# Editing a minibinder against a Knr4/Smi1-like domain

A protein surface that mixes greasy and charged side chains poses a double problem. A binder must cover the nonpolar groups, yet any charge it screens from water needs a new partner. The site considered here, on a Knr4/Smi1-like domain-containing protein, is such a surface, with methionine, proline and aromatic rings lying among arginines and aspartates. All structures and binding effects below are computed, and none is an experimental measurement.

Target sequence: MWKDYFQGISKDCIFSTPATKDEIDKVESLLNVSLPQEFKEIIFETNGVKESGLGLIWPLERIINENKHYRDGVLEEYYMPFGNLVFFADSGIGDLFAFPVAQDGVCRDDVFVWNHINDSRMWVAPSVTTYAEWWLNGNLEI

Starting binder sequence: MDGDINKYELESGEKVEIAYYDDEKLYQIWLYKDGKVEIAEIEGDEDDDEEEIVEEALEEHPEIK

Co-folded model of the target and the binder:
């Protein structure tokens, strides 16, 4: 169970109610993507995970709102477009974590960090669960 | 493990991003035009010339030009 996995790493994890399939399908439709399978498994158990006041994994409504904001074109004066990324978490310092979008809208499992200061997009983990483990243990390099 | 997503701008002004996944020997290219993104995947080695990889991606997506 994914909630037990997260609690095994950090007892400070806070969970929410499970998402429904319809709620996940709505996000995928609105953003025109297919989210990683492991990420969807987590969301089916808990619609977001918080730890120490940070959105380790955002709830679906926040994912929709943030990604629509970054994808509306207004920020392209300052940054490359964001159509290649689906943001799902924050670092607490303004930088955001994302899945890269591959062909046919299918997200890869890889996790990148977007640096809000210099617009770099750096690979940080091979999966959402590895990202979470490394972040919670202080081992994620950003 | 792979490095950062690299950025390019075409002479036409269109923007391109490219990533390399070493364990798969795979380039992923994002081609931006008119608020849309088109995606190409091209096999290669990490030391391949990224500009040549981008040109190959553009051939797959002539609508971007």
């Amino acid at each position: 169970m994914w909630k037990d996995y997260f609690q095994g790493i950090s007892k400070d994890c806070i969970f929410s109610t499970p998402a429904t399939k319809d709620e996940i399908d709505k996000v995928e439709s609105l953003l025109n993507v297919s989210l990683p399978q492991e990420f969807k498994e987590i969301i089916f158990e808990t619609n977001g995970v918080k730890e120490s006041g940070l959105g380790l994994i955002w709830p679906l409504e926040r994912i929709i709102n943030e990604n629509k904001h970054y994808r509306d074109g207004v920020l392209e004066e300052y940054y490359m477009p964001f159509g290649n990324l689906v943001f799902f978490a924050d670092s607490g310092i303004g930088d955001l974590f994302a899945f890269p979008v591959a062909q046919d809208g299918v997200c890869r499992d890889d996790v990148f960090v977007w640096n809000h200061i210099n617009d770099s997009r750096m690979w940080v983990a091979p999966s959402v669960t590895t990202y979470a483990e490394w972040w919670l243990n202080g081992n994620l390099e950003i | 493990m792979d490095g950062d997503i690299n950025k390019y701008e075409l002479e036409s002004g269109e923007k391109v991003e490219i990533a390399y996944y070493d364990d798969e020997k795979l380039y992923q290219i994002w081609l931006y035009k008119d608020g849309k993104v088109e995606i190409a995947e091209i096999e290669g080695d990490e030391d391949d010339d990224e500009e040549e990889i981008v040109e190959e991606a553009l051939e797959e997506h002539p609508e971007i030009k």

The 65-residue binder meets the target with its N-terminal loop, four strands and a connecting loop. Each candidate is compared with the parent sequence, the best design up to that point, and its edits are carried forward only if it improves on that parent. Edits always refer to the binder, and target residues are identified as such.

## Y21->P

The binder bearing Y21->P is predicted to fall far short of the parent sequence. In the parent, this strand 2 tyrosine rests against target R108, D110 and F112. The candidate has no reliable binding pose. Proline removes both the broad ring and a backbone NH, so it probably harms the contact and the strand together.

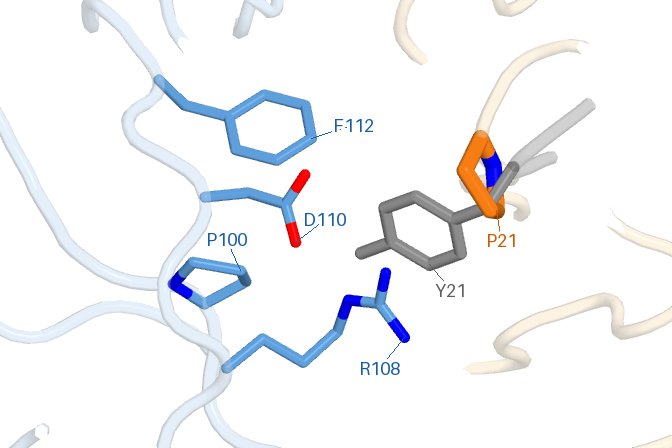
Y21->P overlaid on the parent's pose near target R108, D110 and F112, with the old side chain gray, the new one orange and target residues blue. In every panel, a dashed line is a polar contact in that particular model; the discussion ignores those that don't recur across predictions.

## K7->E, Y8->V, Y32->F and E41->V

Predicted affinity following K7->E, Y8->V, Y32->F and E41->V decreases sharply, and no dependable complex emerges. The first edit puts an acid where lysine formed a salt bridge with target D119, and F32 lacks the hydroxyl for a hydrogen bond to target N84. Y8 only grazed target M80, while E41 lay against target Q103. Charge reversal is a plausible culprit, but no edit is isolated.

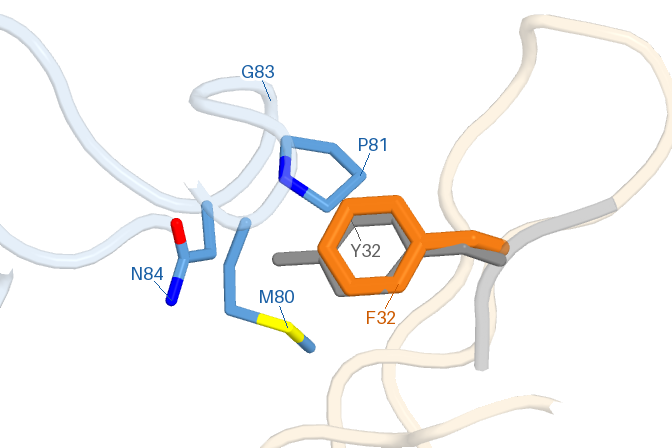
Y32->F overlaid on the parent's pose beside target M80, P81, G83 and N84.

## E24->F

As far as modelled binding goes, E24->F is highly detrimental. The loop glutamate forms a salt bridge with target R108, and with phenylalanine the binder cannot be placed with confidence. Aromatic rings can stack against arginine, but here a ring appears to be a poor substitute for an opposite charge.

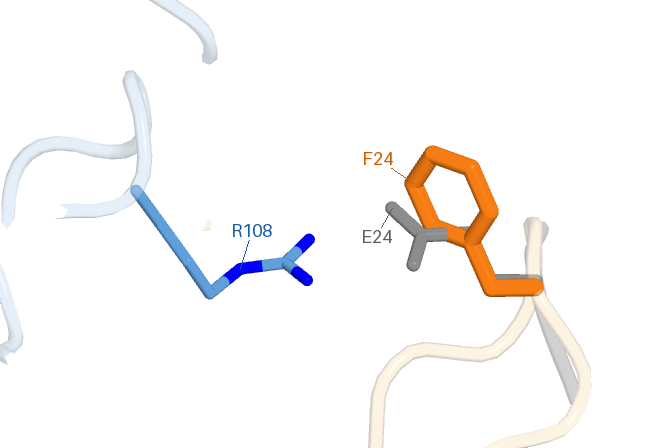
E24->F overlaid on the parent's pose next to target R108.

## K7->L, K15->R, E17->L and Y21->M

Where K7->L, K15->R, E17->L and Y21->M are made, expected affinity drops steeply and the pose becomes uncertain. The leucines cannot form the salt bridges from K7 to target D119 and from E17 to target R121. Arginine preserves the charge beside target M80 and P81, while methionine gives up the ring at position 21. Lost charge pairing may dominate, though the effects cannot be separated.

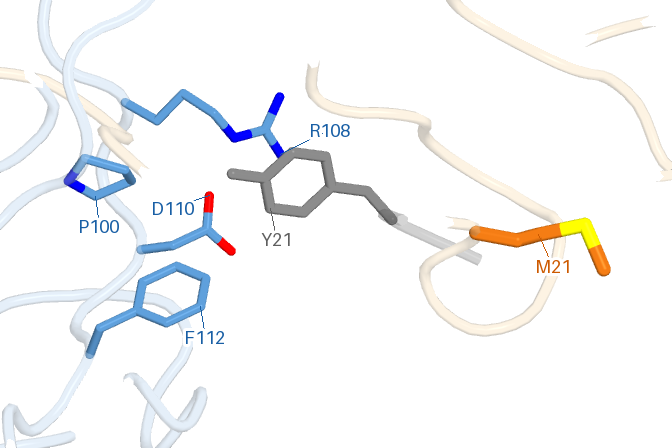
Y21->M overlaid on the parent's pose near target P100, R108, D110 and F112.

## Y21->W

The binder bearing Y21->W is predicted to perform much like the parent sequence. Tryptophan keeps the contacts with target R108 and F112 and trades target D110 for P100. Elsewhere, binder D4 gains a hydrogen bond to the backbone of target W123, and binder Y32 reaches target M80. Either large aromatic ring seems to serve, and with no clear gain the tyrosine stays.

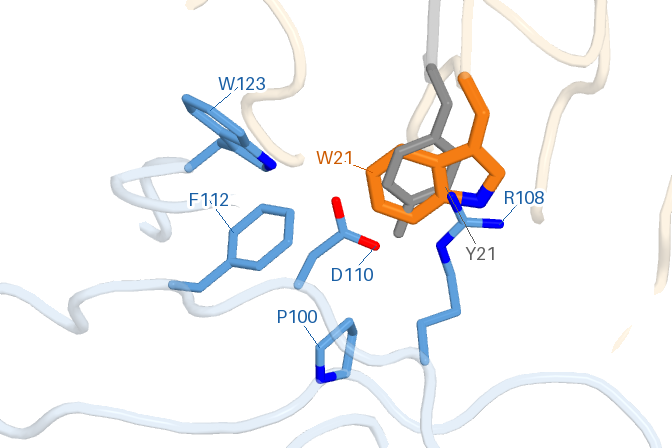
Y21->W shown with target P100, R108, D110, F112 and W123.

## D4->E, I5->T, K7->R and Y32->A

Computed affinity after D4->E, I5->T, K7->R and Y32->A falls greatly, with no trustworthy pose. The edits at positions 4 and 7 keep their charges but lengthen the side chains beside target M122 and D119. Threonine offers less nonpolar surface to target F112, and alanine removes the ring that meets target P81 and N84. These losses of surface are reasonable suspects, although neither is tested alone.

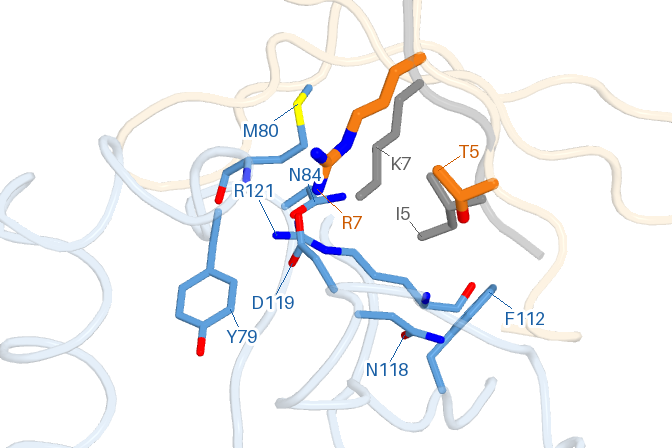
I5->T and K7->R overlaid on the parent's pose near target M80, F112, D119 and R121.

## I5->K

For binding to the target, I5->K is predicted to be very damaging. The loop isoleucine nestles against target F112 and R121, and its backbone hydrogen bonds to that of R121. The lysine variant finds no convincing pose, probably because it brings a positive charge to a nonpolar contact flanked by arginine.

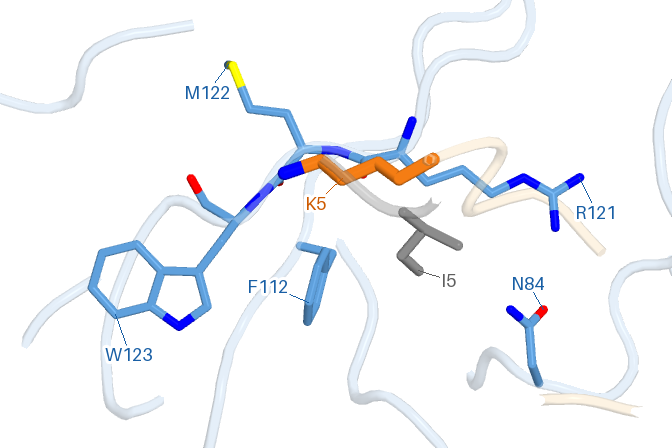
I5->K overlaid on the parent's pose among target F112, R121, M122 and W123.

## E17->V

With E17->V, the binder's modelled affinity plunges, and its placement is unresolved. From strand 2, E17 touches target M80, hydrogen bonds to target N84 and forms a salt bridge with target R121. Valine generally suits a strand, but it is short and can make neither polar interaction, which likely explains the loss.

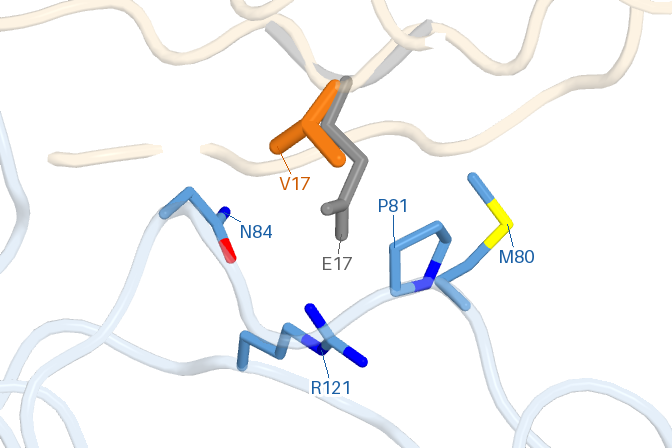
E17->V overlaid on the parent's pose facing target M80, P81, N84 and R121.

## K7->M

The binder bearing K7->M is predicted to underperform the parent sequence by a wide margin. On strand 1, methionine preserves the contact with target M80 but loses the salt bridge to target D119. Binder E17 and Y32 also lose packing against target R121 and N84, respectively. Because methionine resembles lysine without its charge, the charge appears to be what matters.

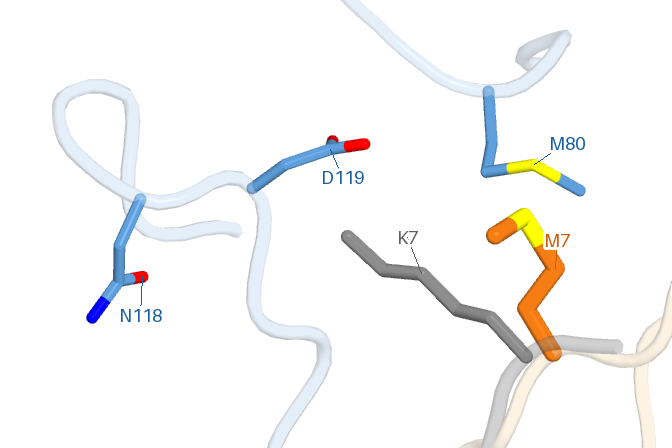
K7->M shown with target M80, N118 and D119.

## D2->N

Predicted affinity following D2->N increases relative to the parent sequence. Aspartate only brushes target W123, whereas asparagine settles against it, and binder D4 gains a hydrogen bond to the W123 backbone. That bond also appeared with Y21->W without a clear benefit, so it may not be the whole explanation. A neutral amide is plausibly easier than a carboxylate to place against an aromatic ring. This candidate becomes the parent sequence.

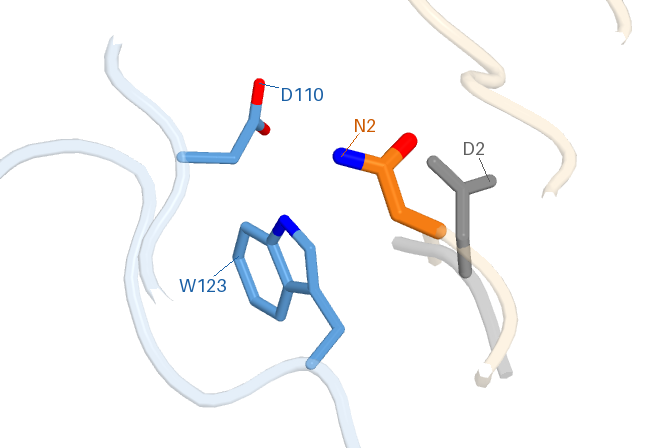
D2->N shown with target D110 and W123.

## K15->D

In terms of computed binding, K15->D is strongly detrimental. Both the old and new strand 2 side chains touch target M80, so the contacts do not explain the result. One possibility is electrostatic, since the edit reverses a charge in the neighborhood of target E76.

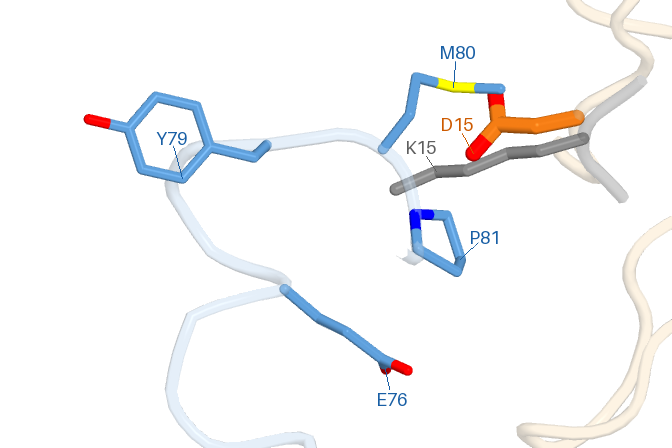
K15->D shown with target E76, Y79, M80 and P81.

## E24->P

Where E24->P is made, expected affinity falls a long way. The salt bridge to target R108 disappears, and proline makes no lasting contact in its place. Proline may also distort the loop, but the similar result with phenylalanine points to the missing negative charge as the common cause.

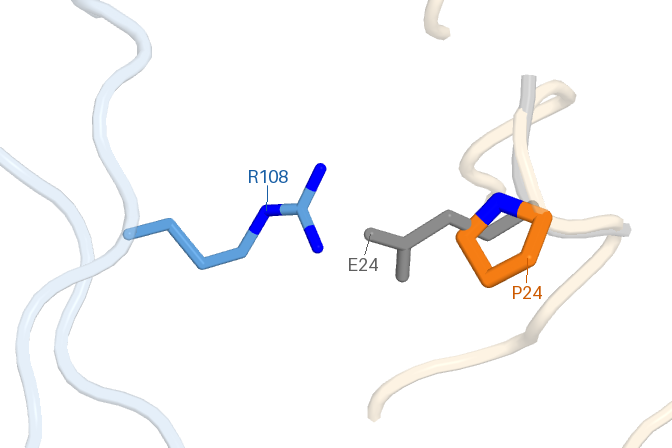
E24->P shown with target R108.

## I5->F

The binder bearing I5->F is predicted to do far worse than the parent sequence. Phenylalanine still touches target F112 but loses both the packing and the backbone hydrogen bond with target R121. Binder K7 parts from target M80 and D119, and binder E17 from target M80.

New hydrogen bonds from binder Y21 to target R108 and D110, and a contact from binder W30 to target F112, do not compensate. The bulkier ring seems to shift the binder, suggesting that this position needs the right shape as well as nonpolar character.

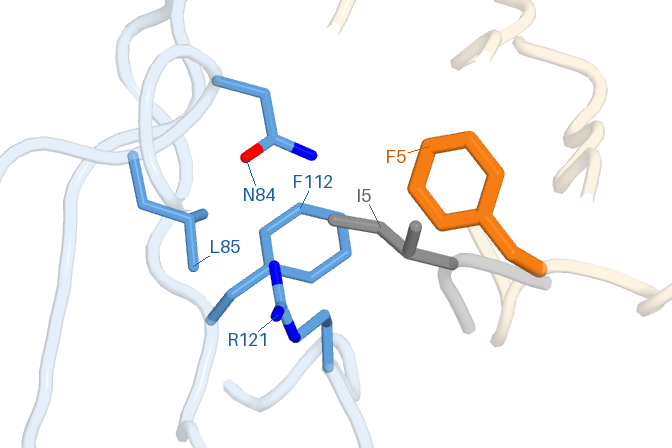
I5->F shown with target N84, L85, F112 and R121.

## I5->K, E17->Y, E24->D and E41->D

Modelled affinity after I5->K, E17->Y, E24->D and E41->D decreases greatly, leaving no credible pose. I5->K was already damaging alone, and tyrosine at position 17 removes the charge paired with target R121. The aspartates shorten the reach toward target R108 and Q103, but their own effects cannot be judged in this company.

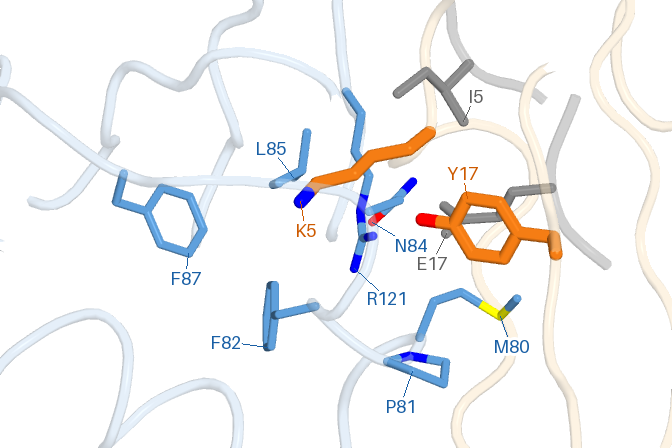
E17->Y and I5->K overlaid on the parent's pose near target M80, N84, L85 and R121.

## D23->Q, E24->D, Y32->K and A40->L

As far as predicted binding goes, the combination of D23->Q, E24->D, Y32->K and A40->L is very unfavorable, and its pose is doubtful. Lysine replaces a strand 3 ring that covers target M80 and P81 and hydrogen bonds to target N84, while D24 may struggle to reach target R108. D23 and A40 only skim target R108 and Q103, respectively. Any of the edits could contribute.

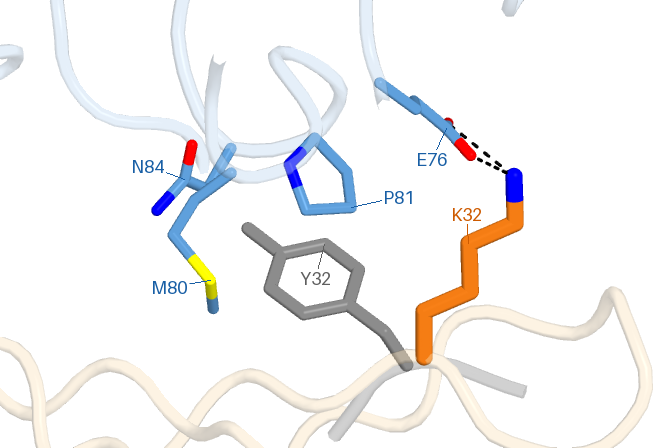
Y32->K shown with target E76, M80, P81 and N84.

## D4->L, K7->A, Y32->H and E41->D

With D4->L, K7->A, Y32->H and E41->D, computed affinity tumbles and no well-defined complex is found. Alanine forfeits the salt bridge to target D119, which may be enough given the result of K7->M. Leucine also removes the polar side chain near target M122 and W123, while histidine and aspartate offer smaller groups to target P81 and Q103.

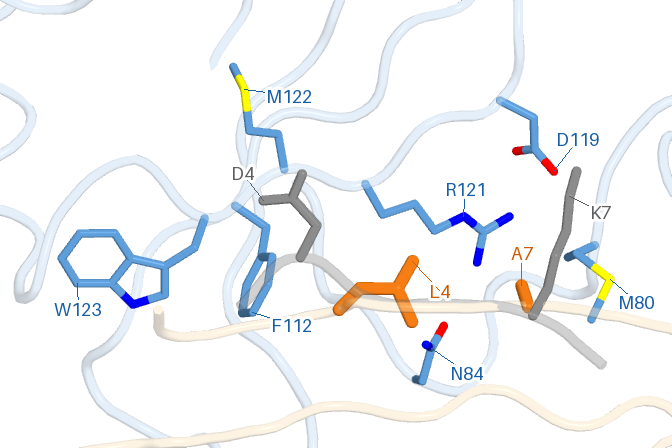
D4->L and K7->A overlaid on the parent's pose near target M80, D119, M122 and W123.

## E14->Q, L26->I, Q28->I and K65->R

The binder bearing E14->Q, L26->I, Q28->I and K65->R is predicted to outperform the parent sequence. On strand 3, Q28 touched target A102, whereas I28 lies against target R108. Binder Y21 also gains a hydrogen bond to target D110. Position 26 remains at the fringe of target R108, and positions 14 and 65 make no persistent target contact.

Isoleucine favors strands and could cover the nonpolar stem of the arginine, but the gain belongs to the set of edits. All four are carried into the new parent sequence.

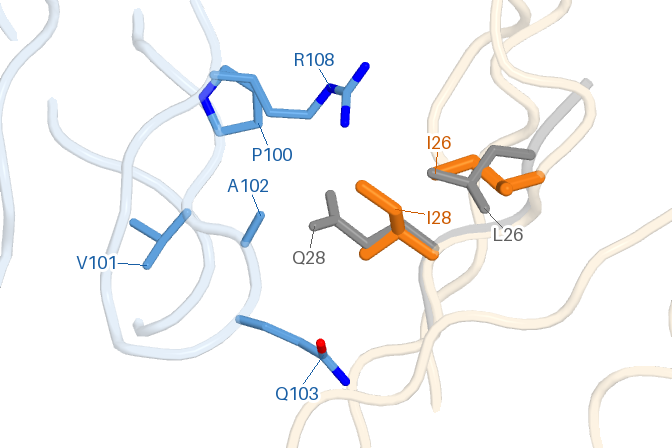
Q28->I and L26->I shown with target P100, V101, A102, Q103 and R108.

## E17->F, Y21->W, Y32->V and A40->G

Expected affinity following E17->F, Y21->W, Y32->V and A40->G decreases steeply, and the binding pose cannot be established. Phenylalanine and valine remove the side-chain hydrogen bonds to target N84, along with the salt bridge to target R121. Tryptophan was tolerated earlier, though it now displaces a tyrosine bonded to target D110, and glycine may loosen strand 4. The loss of E17 fits the earlier valine result without proving the cause.

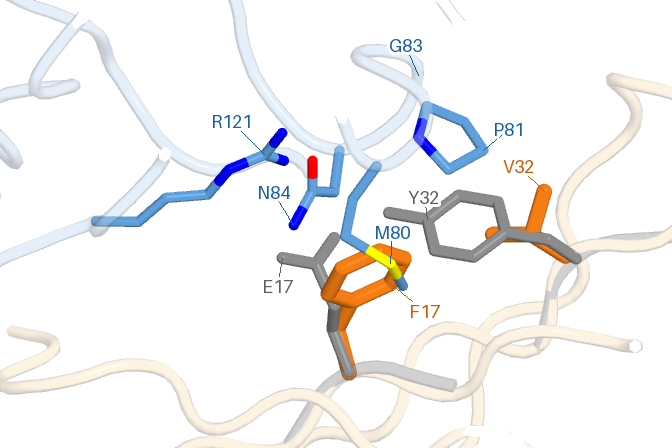
E17->F and Y32->V overlaid on the parent's pose near target M80, P81, N84 and R121.

## N2->I, D4->E, Y21->P and I39->V

For binding to the target, N2->I, D4->E, Y21->P and I39->V are together predicted to be highly detrimental. I2 loses hold of target W123, and E4 keeps target M122 but drops the hydrogen bond to W123. P21 retains target R108 while losing D110. On strand 4, V39 still meets target A102 and Q103 but gives up target V101 and the backbone hydrogen bond to Q103.

Binder G3 gains a backbone hydrogen bond with target W123, and binder K7 engages target D119 more fully, without offsetting these losses. Y21->P was harmful alone and probably contributes here. The parent sequence is retained.

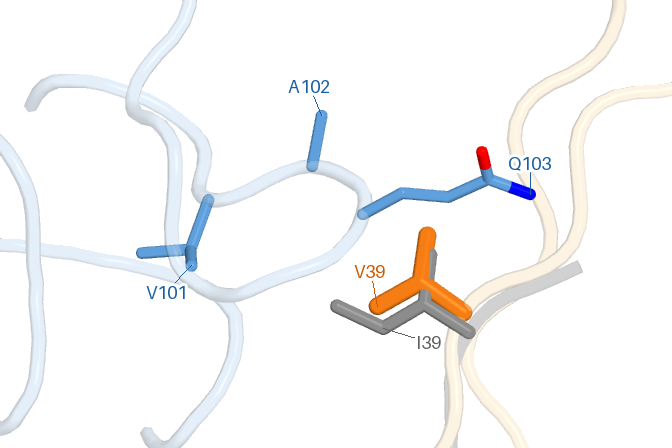
I39->V shown with target V101, A102 and Q103.

## The resulting design

The best design overall carries D2->N, E14->Q, L26->I, Q28->I and K65->R. It is predicted to bind far better than the starting binder, and its interface is modelled with confidence.

Final binder sequence: MNGDINKYELESGQKVEIAYYDDEKIYIIWLYKDGKVEIAEIEGDEDDDEEEIVEEALEEHPEIR

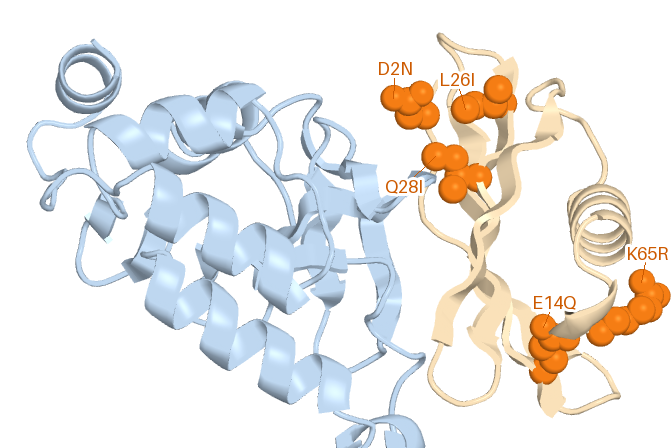
The whole final complex, with the target pale blue, the binder pale orange and the side chains that differ from the start as orange spheres.

## What this target asks of a binder

The predictions favor complementary charges at binder positions 7, 17 and 24: lysine for target D119, glutamate for target R121 and N84, and glutamate for target R108. They also favor lysine at position 15, which in the final model touches target M80 and hydrogen bonds to the backbone of target E76.

Around these charges, the models prefer isoleucine at position 5 against target F112 and R121, a large aromatic ring at position 21 beside target R108, and neutral asparagine at position 2 against target W123. Binder Y32 near target M80, P81 and N84, I28 against target R108, and I39 along target V101 to Q103 are supported only by combined edits. Binder W30, which hydrogen bonds to the backbone of target V101, is never varied.

The predictions argue against trading a salt bridge for nonpolar bulk, placing an acid at position 15, putting lysine or a bulky ring at position 5, and introducing proline at position 21 or 24.